Reading a nanobody interface on an archaeal DUF3227 protein

The surface we are looking at belongs to a DUF3227 domain-containing protein from a Nitrososphaeria archaeon. It is built mostly from helices and the loops beside them, and it mixes leucines, valines and a tyrosine with acidic and small polar side chains. A nanobody covers it, mainly through its CDR2 and CDR3 loops. Every structure and binding effect here is computed, and none comes from an experiment.

Here is the target: MIEDKPRTGKGERELVIHIKEIFRSTLKDLLGPSGLNALEHYLSRKLQDNMYEVFVSSPSTFYAVLRSFLGKGADAILRIAATKLIEDGKIIGLSAGEFVELMKRNDEESYRRFVNSFRRG

And here is the starting nanobody: QVQLVESGGGLVQAGGSLRLSCGASGTTVSFWEMGWYRQASGKQRELVASIYSGGYTIYADSVKGRFTISRDNAKNTVYLQMNSLKPEDTAVYYCKAIRTLYLRLHRYWGQGTQVTVSS

Co-folded model of the target and the binder:
Amino acid sequence: MIEDKPRTGKGERELVIHIKEIFRSTLKDLLGPSGLNALEHYLSRKLQDNMYEVFVSSPSTFYAVLRSFLGKGADAILRIAATKLIEDGKIIGLSAGEFVELMKRNDEESYRRFVNSFRRG
Amino acid sequence: QVQLVESGGGLVQAGGSLRLSCGASGTTVSFWEMGWYRQASGKQRELVASIYSGGYTIYADSVKGRFTISRDNAKNTVYLQMNSLKPEDTAVYYCKAIRTLYLRLHRYWGQGTQVTVSS
């Protein structure tokens, strides 16, 4: 077995922090402070984890729990959030629809494309 | 090496129950999103149930209320309790482990266990 071990997690950790920050900021703009607080409360309680950590580490789980809360509204909110992230230059190389569809999948290639769509900085 | 070994499959009458086990070696199951998938003959593999590392569970609509996924960290094992089995549940059932570390997704499958539900 050829071991492909990480040399450092520093750059990836910085990207994780960045993704969480821009996603939260986008949701805050869309939902307002009270709406965001309600969403964070519900999702974090259901996940027993920070919802933004789950968004980054398992978008499909995030989608599932958001869907359980909002029904079809989950797809609408995520599409609007993705559109704003694209307009702000935070996500590149995907349409909003493609971004949301990638979130729903649970395979390596979809996850790679999801992560790679985020522009650093 | 992460290895996943399923067991507990077999032939059962409709309305019966089976409990599948997925034993893991080379890792700790609580670090992973663990799931059960099934593939009926001629069909695509589909999600049955999954349990996120933090404990949140997801079920396919076709099995809600009948199947339960659970995790025993002391035994490093994930279970699928299948009740009220129907002929439509006949499939090979696969255990899957997924983990993201430093924005890289790692994925492993077991070899599968056959479940056959007769009328």

Numbering runs sequentially along each chain, without an antibody scheme. Substitutions are always in the binder, and target residues are flagged as such. We compare each mutant with the baseline, the best design up to that point.

We begin with Y52→H, Y102→S and L105→R. In CDR2, Y52 hydrogen-bonds to target D49 and rests on target V54, S58 and T61. In CDR3, Y102 lies against target G9, E12 and R13, and L105 against target E108 and Y111. The mutant ranks far worse. It has no reliable bound structure, and we cannot divide the blame among the substitutions.

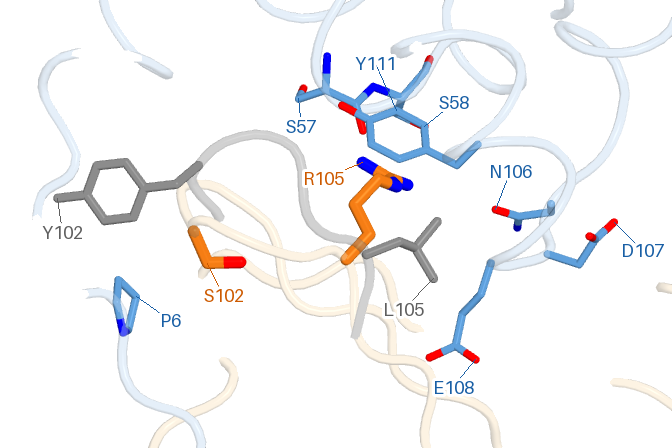
L105→R and Y102→S are overlaid on the baseline pose, old side chains gray and new ones orange, with target residues including N106, E108 and Y111 in blue. These views use one predicted model apiece and draw its polar contacts as dashes; the description keeps to bonds found in a majority of the models.

Now take L105→F alone, replacing the leucine that meets target E108 and Y111. This is predicted to stabilize the complex, and it becomes the baseline. The phenylalanine keeps both neighbors and also reaches target D107, so its broad ring probably covers this patch more fully.

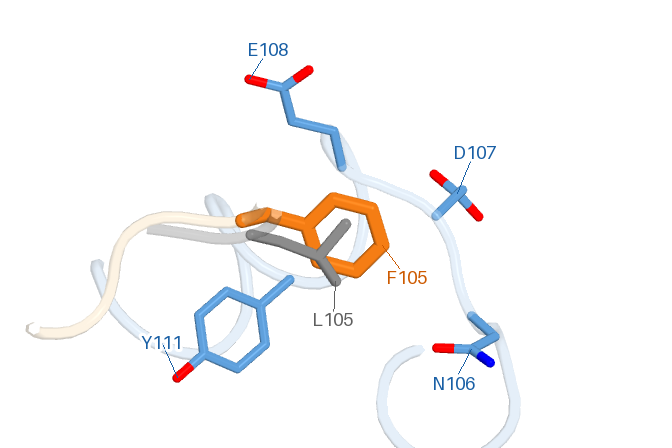
L105→F is shown with target N106, D107, E108 and Y111.

Next door, H106→Y changes a CDR3 residue with no lasting hold on the target. The predicted effect is neutral, and the baseline stays. The tyrosine finds no steady partner either, although binder Y102 picks up target T8.

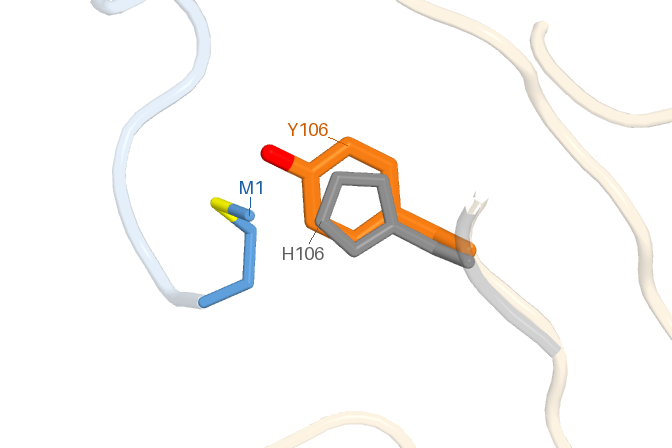
H106→Y appears with target M1.

Consider G26→F in CDR1 with I98→N, L103→W and R104→Q in CDR3. G26 and R104 have no regular partners, I98 leans on target N106, and L103 nestles among target E12, L15, V16 and V115. The combination is computed to be strongly unfavorable, and no dependable pose emerges. Tryptophan may be too bulky for the leucine's largely hydrophobic site, but that substitution is not tested alone.

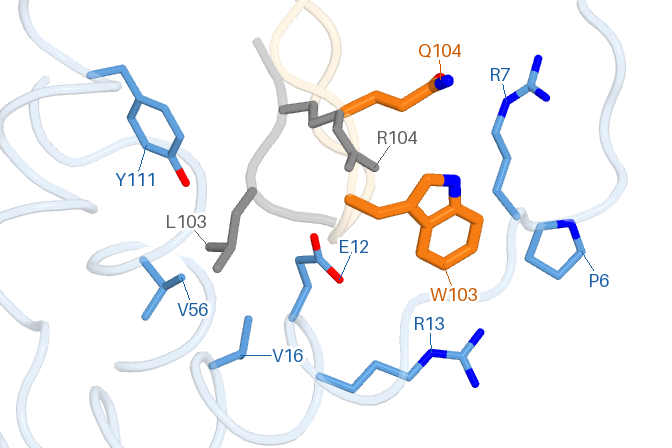
L103→W and R104→Q are laid onto the baseline pose near target E12, R13, V16 and Y111.

Back in CDR2, Y56→I replaces a tyrosine lying against target K46 and V65. It underperforms by a wide margin in silico, and the binder cannot be placed with confidence. A shorter, branched side chain presumably cannot supply the reach, flat face or hydroxyl of tyrosine.

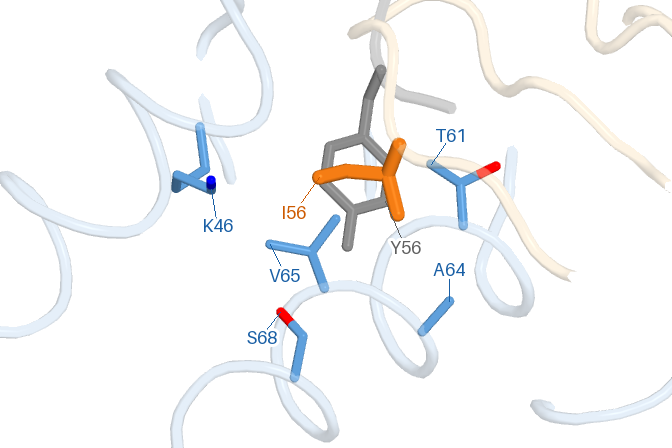
Y56→I is drawn among target K46, T61, A64, V65 and S68.

Another mutant combines Y52→R, G54→N, R104→N and F105→M. Y52 bonds to target D49, G54 only grazes target L47 and Q48, R104 has no stable contact, and F105 covers target D107, E108 and Y111. The predicted effect is strongly negative. Without a trustworthy structure the cause stays open, but offering arginine near an aspartate evidently does not rescue this set.

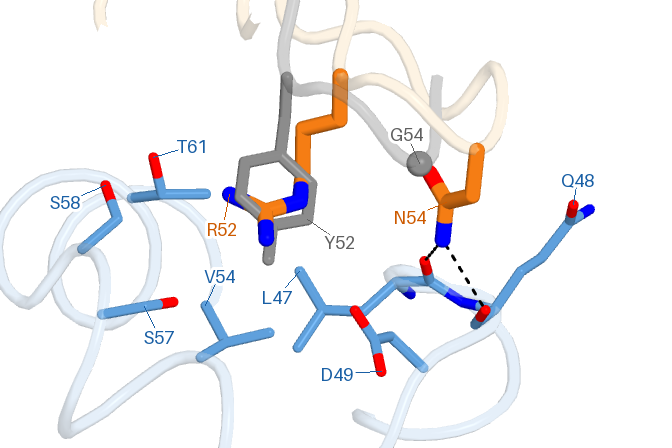
Y52→R and G54→N are shown beside target L47, Q48, D49 and V54.

Now we put together E33→L, I98→S and H106→Y. In this baseline, E33 of CDR1 hydrogen-bonds to target S58, T61 and N106, I98 touches that same asparagine, and H106 is unengaged. The mutant ranks better, and all three substitutions carry forward.

L33 merely brushes the glutamate's former partners and target S60, while S98 gains a hydrogen bond to target N106. Y106 remains unengaged, and binder Y56 trades target K46 for target A64. Serine may suit the polar asparagine, and losing glutamate may spare the cost of partly burying a charge, though neither can be credited separately.

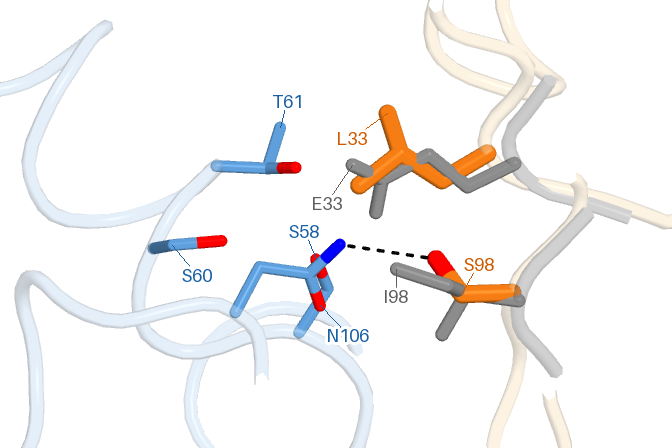
E33→L and I98→S appear with target S58, S60, T61 and N106.

L101→V shortens a CDR3 side chain that has no persistent target contact. It ranks about level with the baseline and is not kept. Valine is equally uninvolved. Elsewhere, binder Y56 regains target K46 and binder R104 forms a salt bridge with target E12, so extra contacts in a model need not mean a better design.

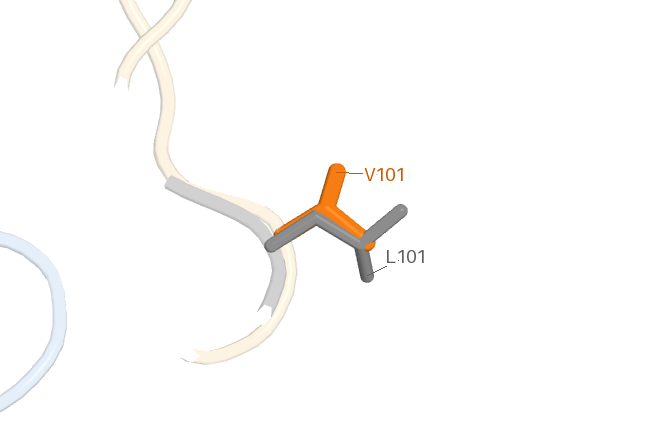
L101→V is shown with no target residue near enough to draw.

The same L101→V now comes with S53→T, Y102→S and R107→D. Of the old residues, only Y102 holds the target, lying against its E12 and R13 and hydrogen-bonding to the latter. This set outperforms the baseline in silico and takes its place. S102 just skims target E12, and the other new residues make no steady contact, so the contacts do not explain the gain. A change in loop shape or overall charge is possible.

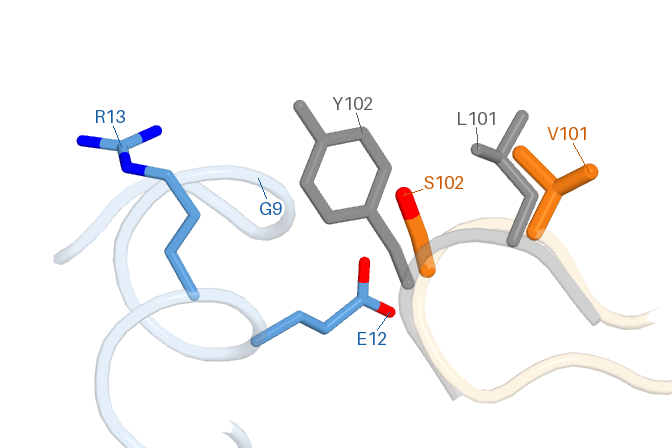
Y102→S and L101→V are drawn with target G9, E12 and R13.

With Y52→N, we replace the tyrosine that bonds to target D49 and now rests on target V54 and T61. The substitution is predicted to destabilize the complex. Asparagine makes only glancing contact with target L47 and T61. Although it can form hydrogen bonds, it is probably too short to reach the aspartate or fill the ring's space.

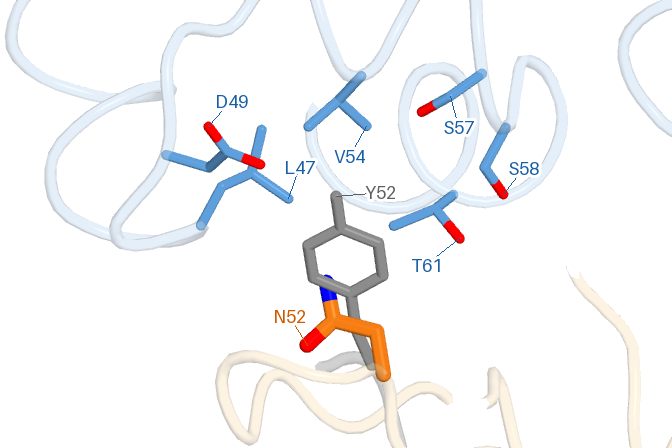
Y52→N is shown among target L47, D49, V54 and T61.

Next come L33→E, Y56→I and F105→L. L33 lightly touches target S58, S60, T61 and N106. Y56 by now sits on target A64 and V65, hydrogen-bonding to that alanine's backbone and to target S68, while F105 spans target N106, D107, E108 and Y111. This mutant ranks much worse.

E33 recovers hydrogen bonds to target S58 and T61, but I56 touches only target K46, and L105 does not reach target N106. The loss of both aromatic rings plausibly outweighs anything the glutamate restores.

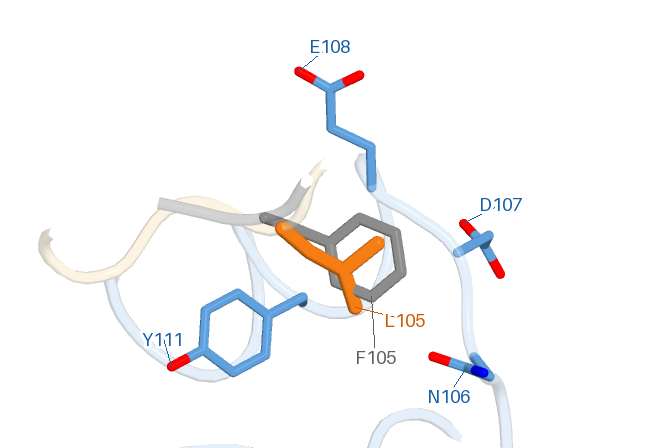
F105→L appears against target N106, D107, E108 and Y111.

Y52→M offers a flexible, nonpolar side chain where tyrosine meets target D49, V54 and T61. The predicted effect is negative. Methionine settles on target T61 and V65 with no bond to the aspartate, and binder Y56 stops packing against target A64. Taken with the asparagine result, this suggests that the site favors a ring and a polar tip together.

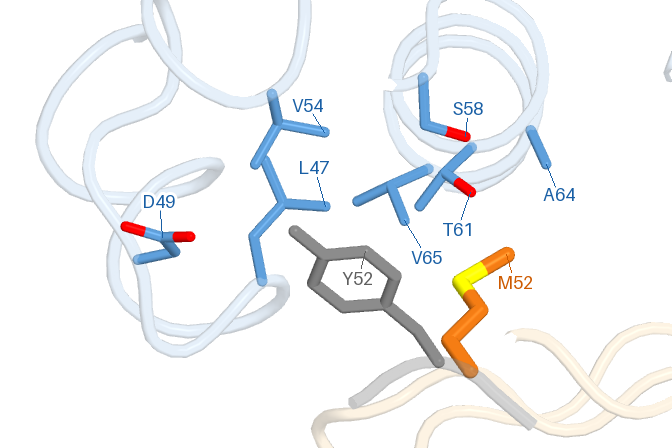
Y52→M is drawn with target D49, V54, T61, A64 and V65.

Suppose we combine Y52→R, Y56→H, S98→Y and R104→D. Y52 bonds to target D49, Y56 to target A64 and S68, and S98 to target N106, while R104 only brushes target E12 and Y111. The set is computed to be highly unfavorable and gives no convincing bound arrangement. Disturbing hydrogen bonds in both loops at once is a likely cause.

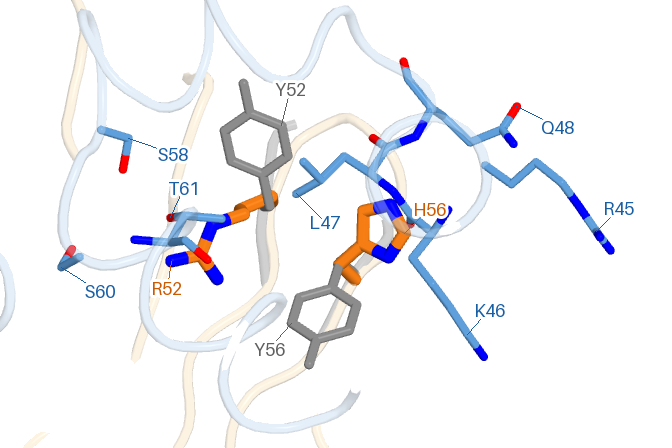
Y52→R and Y56→H are superimposed on the baseline pose near target K46, L47, Q48 and T61.

Here L33→E and Y56→I are joined by I58→D and R99→V. L33 grazes the polar patch around target S60, Y56 engages target A64, V65 and S68, I58 also leans on target A64, and R99 has no steady partner. In silico, the mutant underperforms severely.

The binder shifts its pose. E33 bonds to target S60 and N106, I56 meets target K46, A64, V65 and S68, and binder W32 arrives on target V54, S57 and S58. However, D58 holds nothing, and binder Y52 loses target D49 and V54. The new contacts apparently cannot replace the original CDR2 grip.

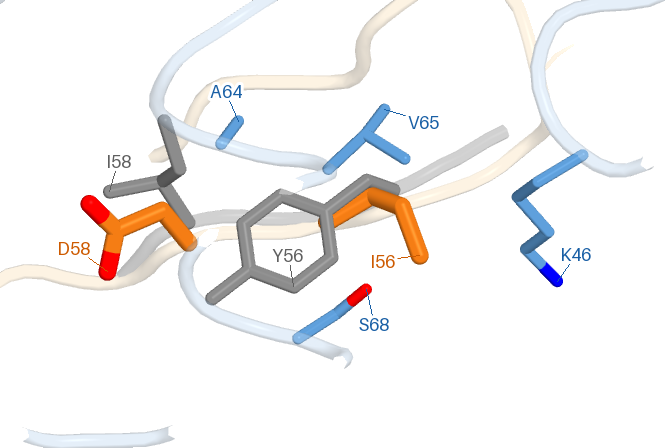
Y56→I and I58→D are shown with target K46, A64, V65 and S68, the old binder laid onto the new pose.

We turn to Y52→F, Y56→F, I58→V and F105→I. Between them, the tyrosines bond to target D49, A64 and S68, while I58 touches target A64 and F105 covers the patch around target Y111. The substitutions are predicted to destabilize the complex greatly, leaving its geometry uncertain. The missing hydroxyls are reasonable suspects, but so are the smaller side chains at binder positions 58 and 105.

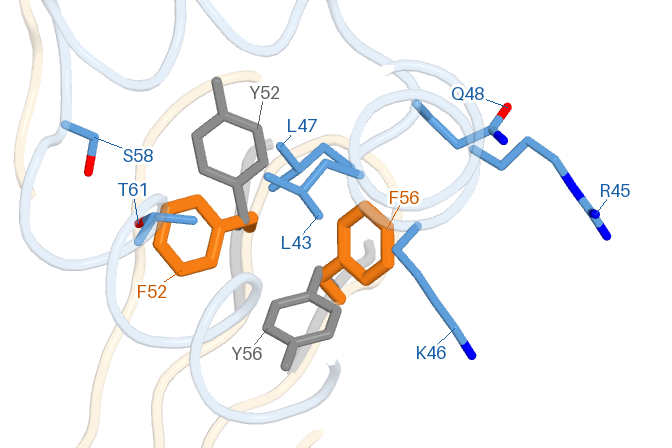
Y52→F and Y56→F are overlaid on the baseline pose beside target K46, L47, S58 and T61.

L33→E, S102→Y and F105→L each restore a starting residue. L33 skims the area around target S58, S102 skims target E12, and F105 lies across target N106, D107, E108 and Y111. The mutant ranks worse.

E33 bonds to target S58 and T61, and Y102 meets target G9 and E12. But L105 misses target N106, and binder S98 loses its bond to that asparagine. The binder's D107 gains a backbone hydrogen bond with target E108 while bringing their negative charges close. That repulsion and the looser hold on the asparagine may both contribute.

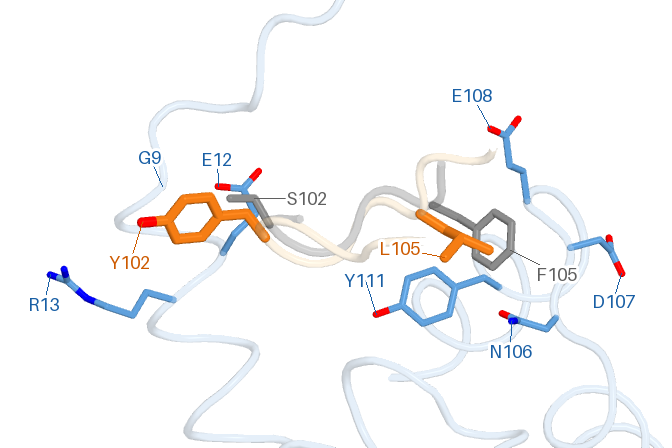
F105→L and S102→Y appear with target G9, E12, N106, E108 and Y111.

Y56→I is now made alone on this baseline, where the tyrosine engages target A64, V65 and S68. It is computed to be unfavorable. Isoleucine retains only target V65, and binder Y52 loses its bond to target D49, which suggests that one tyrosine helps position the other.

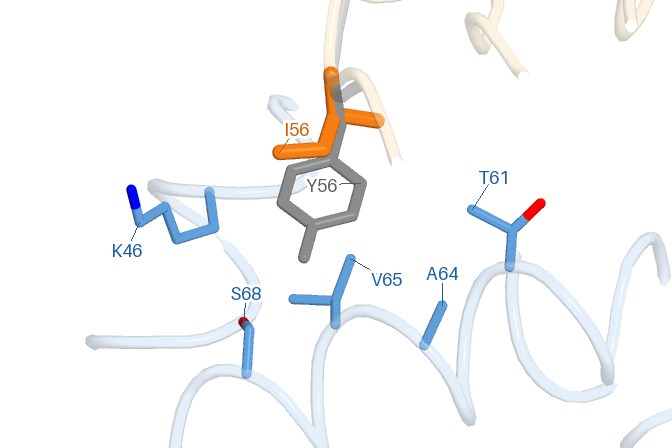
Y56→I is shown beside target K46, A64, V65 and S68.

In CDR3, T100→D replaces a threonine that bonds to the backbone of target S57 and fits against target S57 and Y111. The predicted effect is large and negative, with no credible pose to inspect. This snug site probably leaves a carboxylate too little water and no compensating charge.

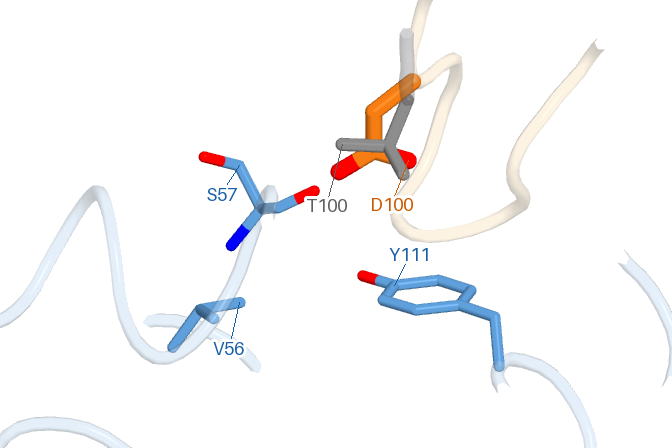
T100→D is laid onto the baseline pose with target V56, S57 and Y111.

The best design overall therefore carries E33→L, S53→T, I98→S, L101→V, Y102→S, L105→F, H106→Y and R107→D. It ranks far better than the start, and its interface is predicted with confidence.

Its sequence is: QVQLVESGGGLVQAGGSLRLSCGASGTTVSFWLMGWYRQASGKQRELVASIYTGGYTIYADSVKGRFTISRDNAKNTVYLQMNSLKPEDTAVYYCKASRTVSLRFYDYWGQGTQVTVSS

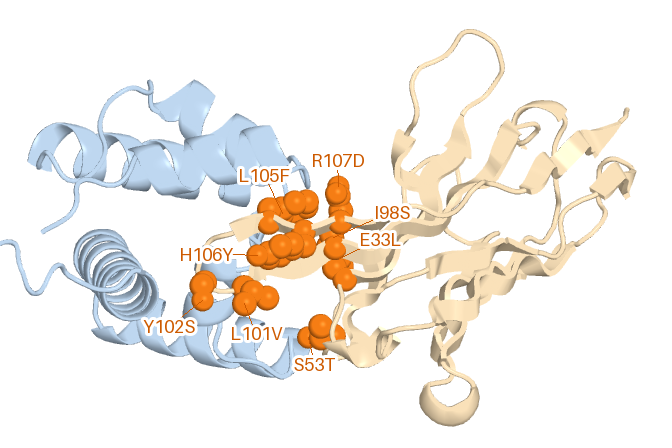
The whole final complex shows the target in pale blue and the binder in pale orange, with side chains that differ from the start as orange spheres.

So what does this target want? In CDR2, the predictions favor tyrosines at binder positions 52 and 56, combining ring packing with hydrogen bonds, the former to target D49 and the latter to target A64 and S68. Nonpolar I58 sits alongside on that alanine. In CDR3, they favor a small, neutral threonine at 100 against target S57, and phenylalanine over leucine at 105 beside target Y111.

The best model also places L103 among target L15, V16 and V115, and holds target N106 through hydrogen bonds from K96 and S98, though no mutant isolates these roles. Leucine at binder position 33 and serine at 102 are likewise favored only as parts of combinations. The predictions argue against trading the CDR2 tyrosines for smaller or aliphatic side chains, against aspartate at binder position 100, and against replacing several of these anchoring residues at once.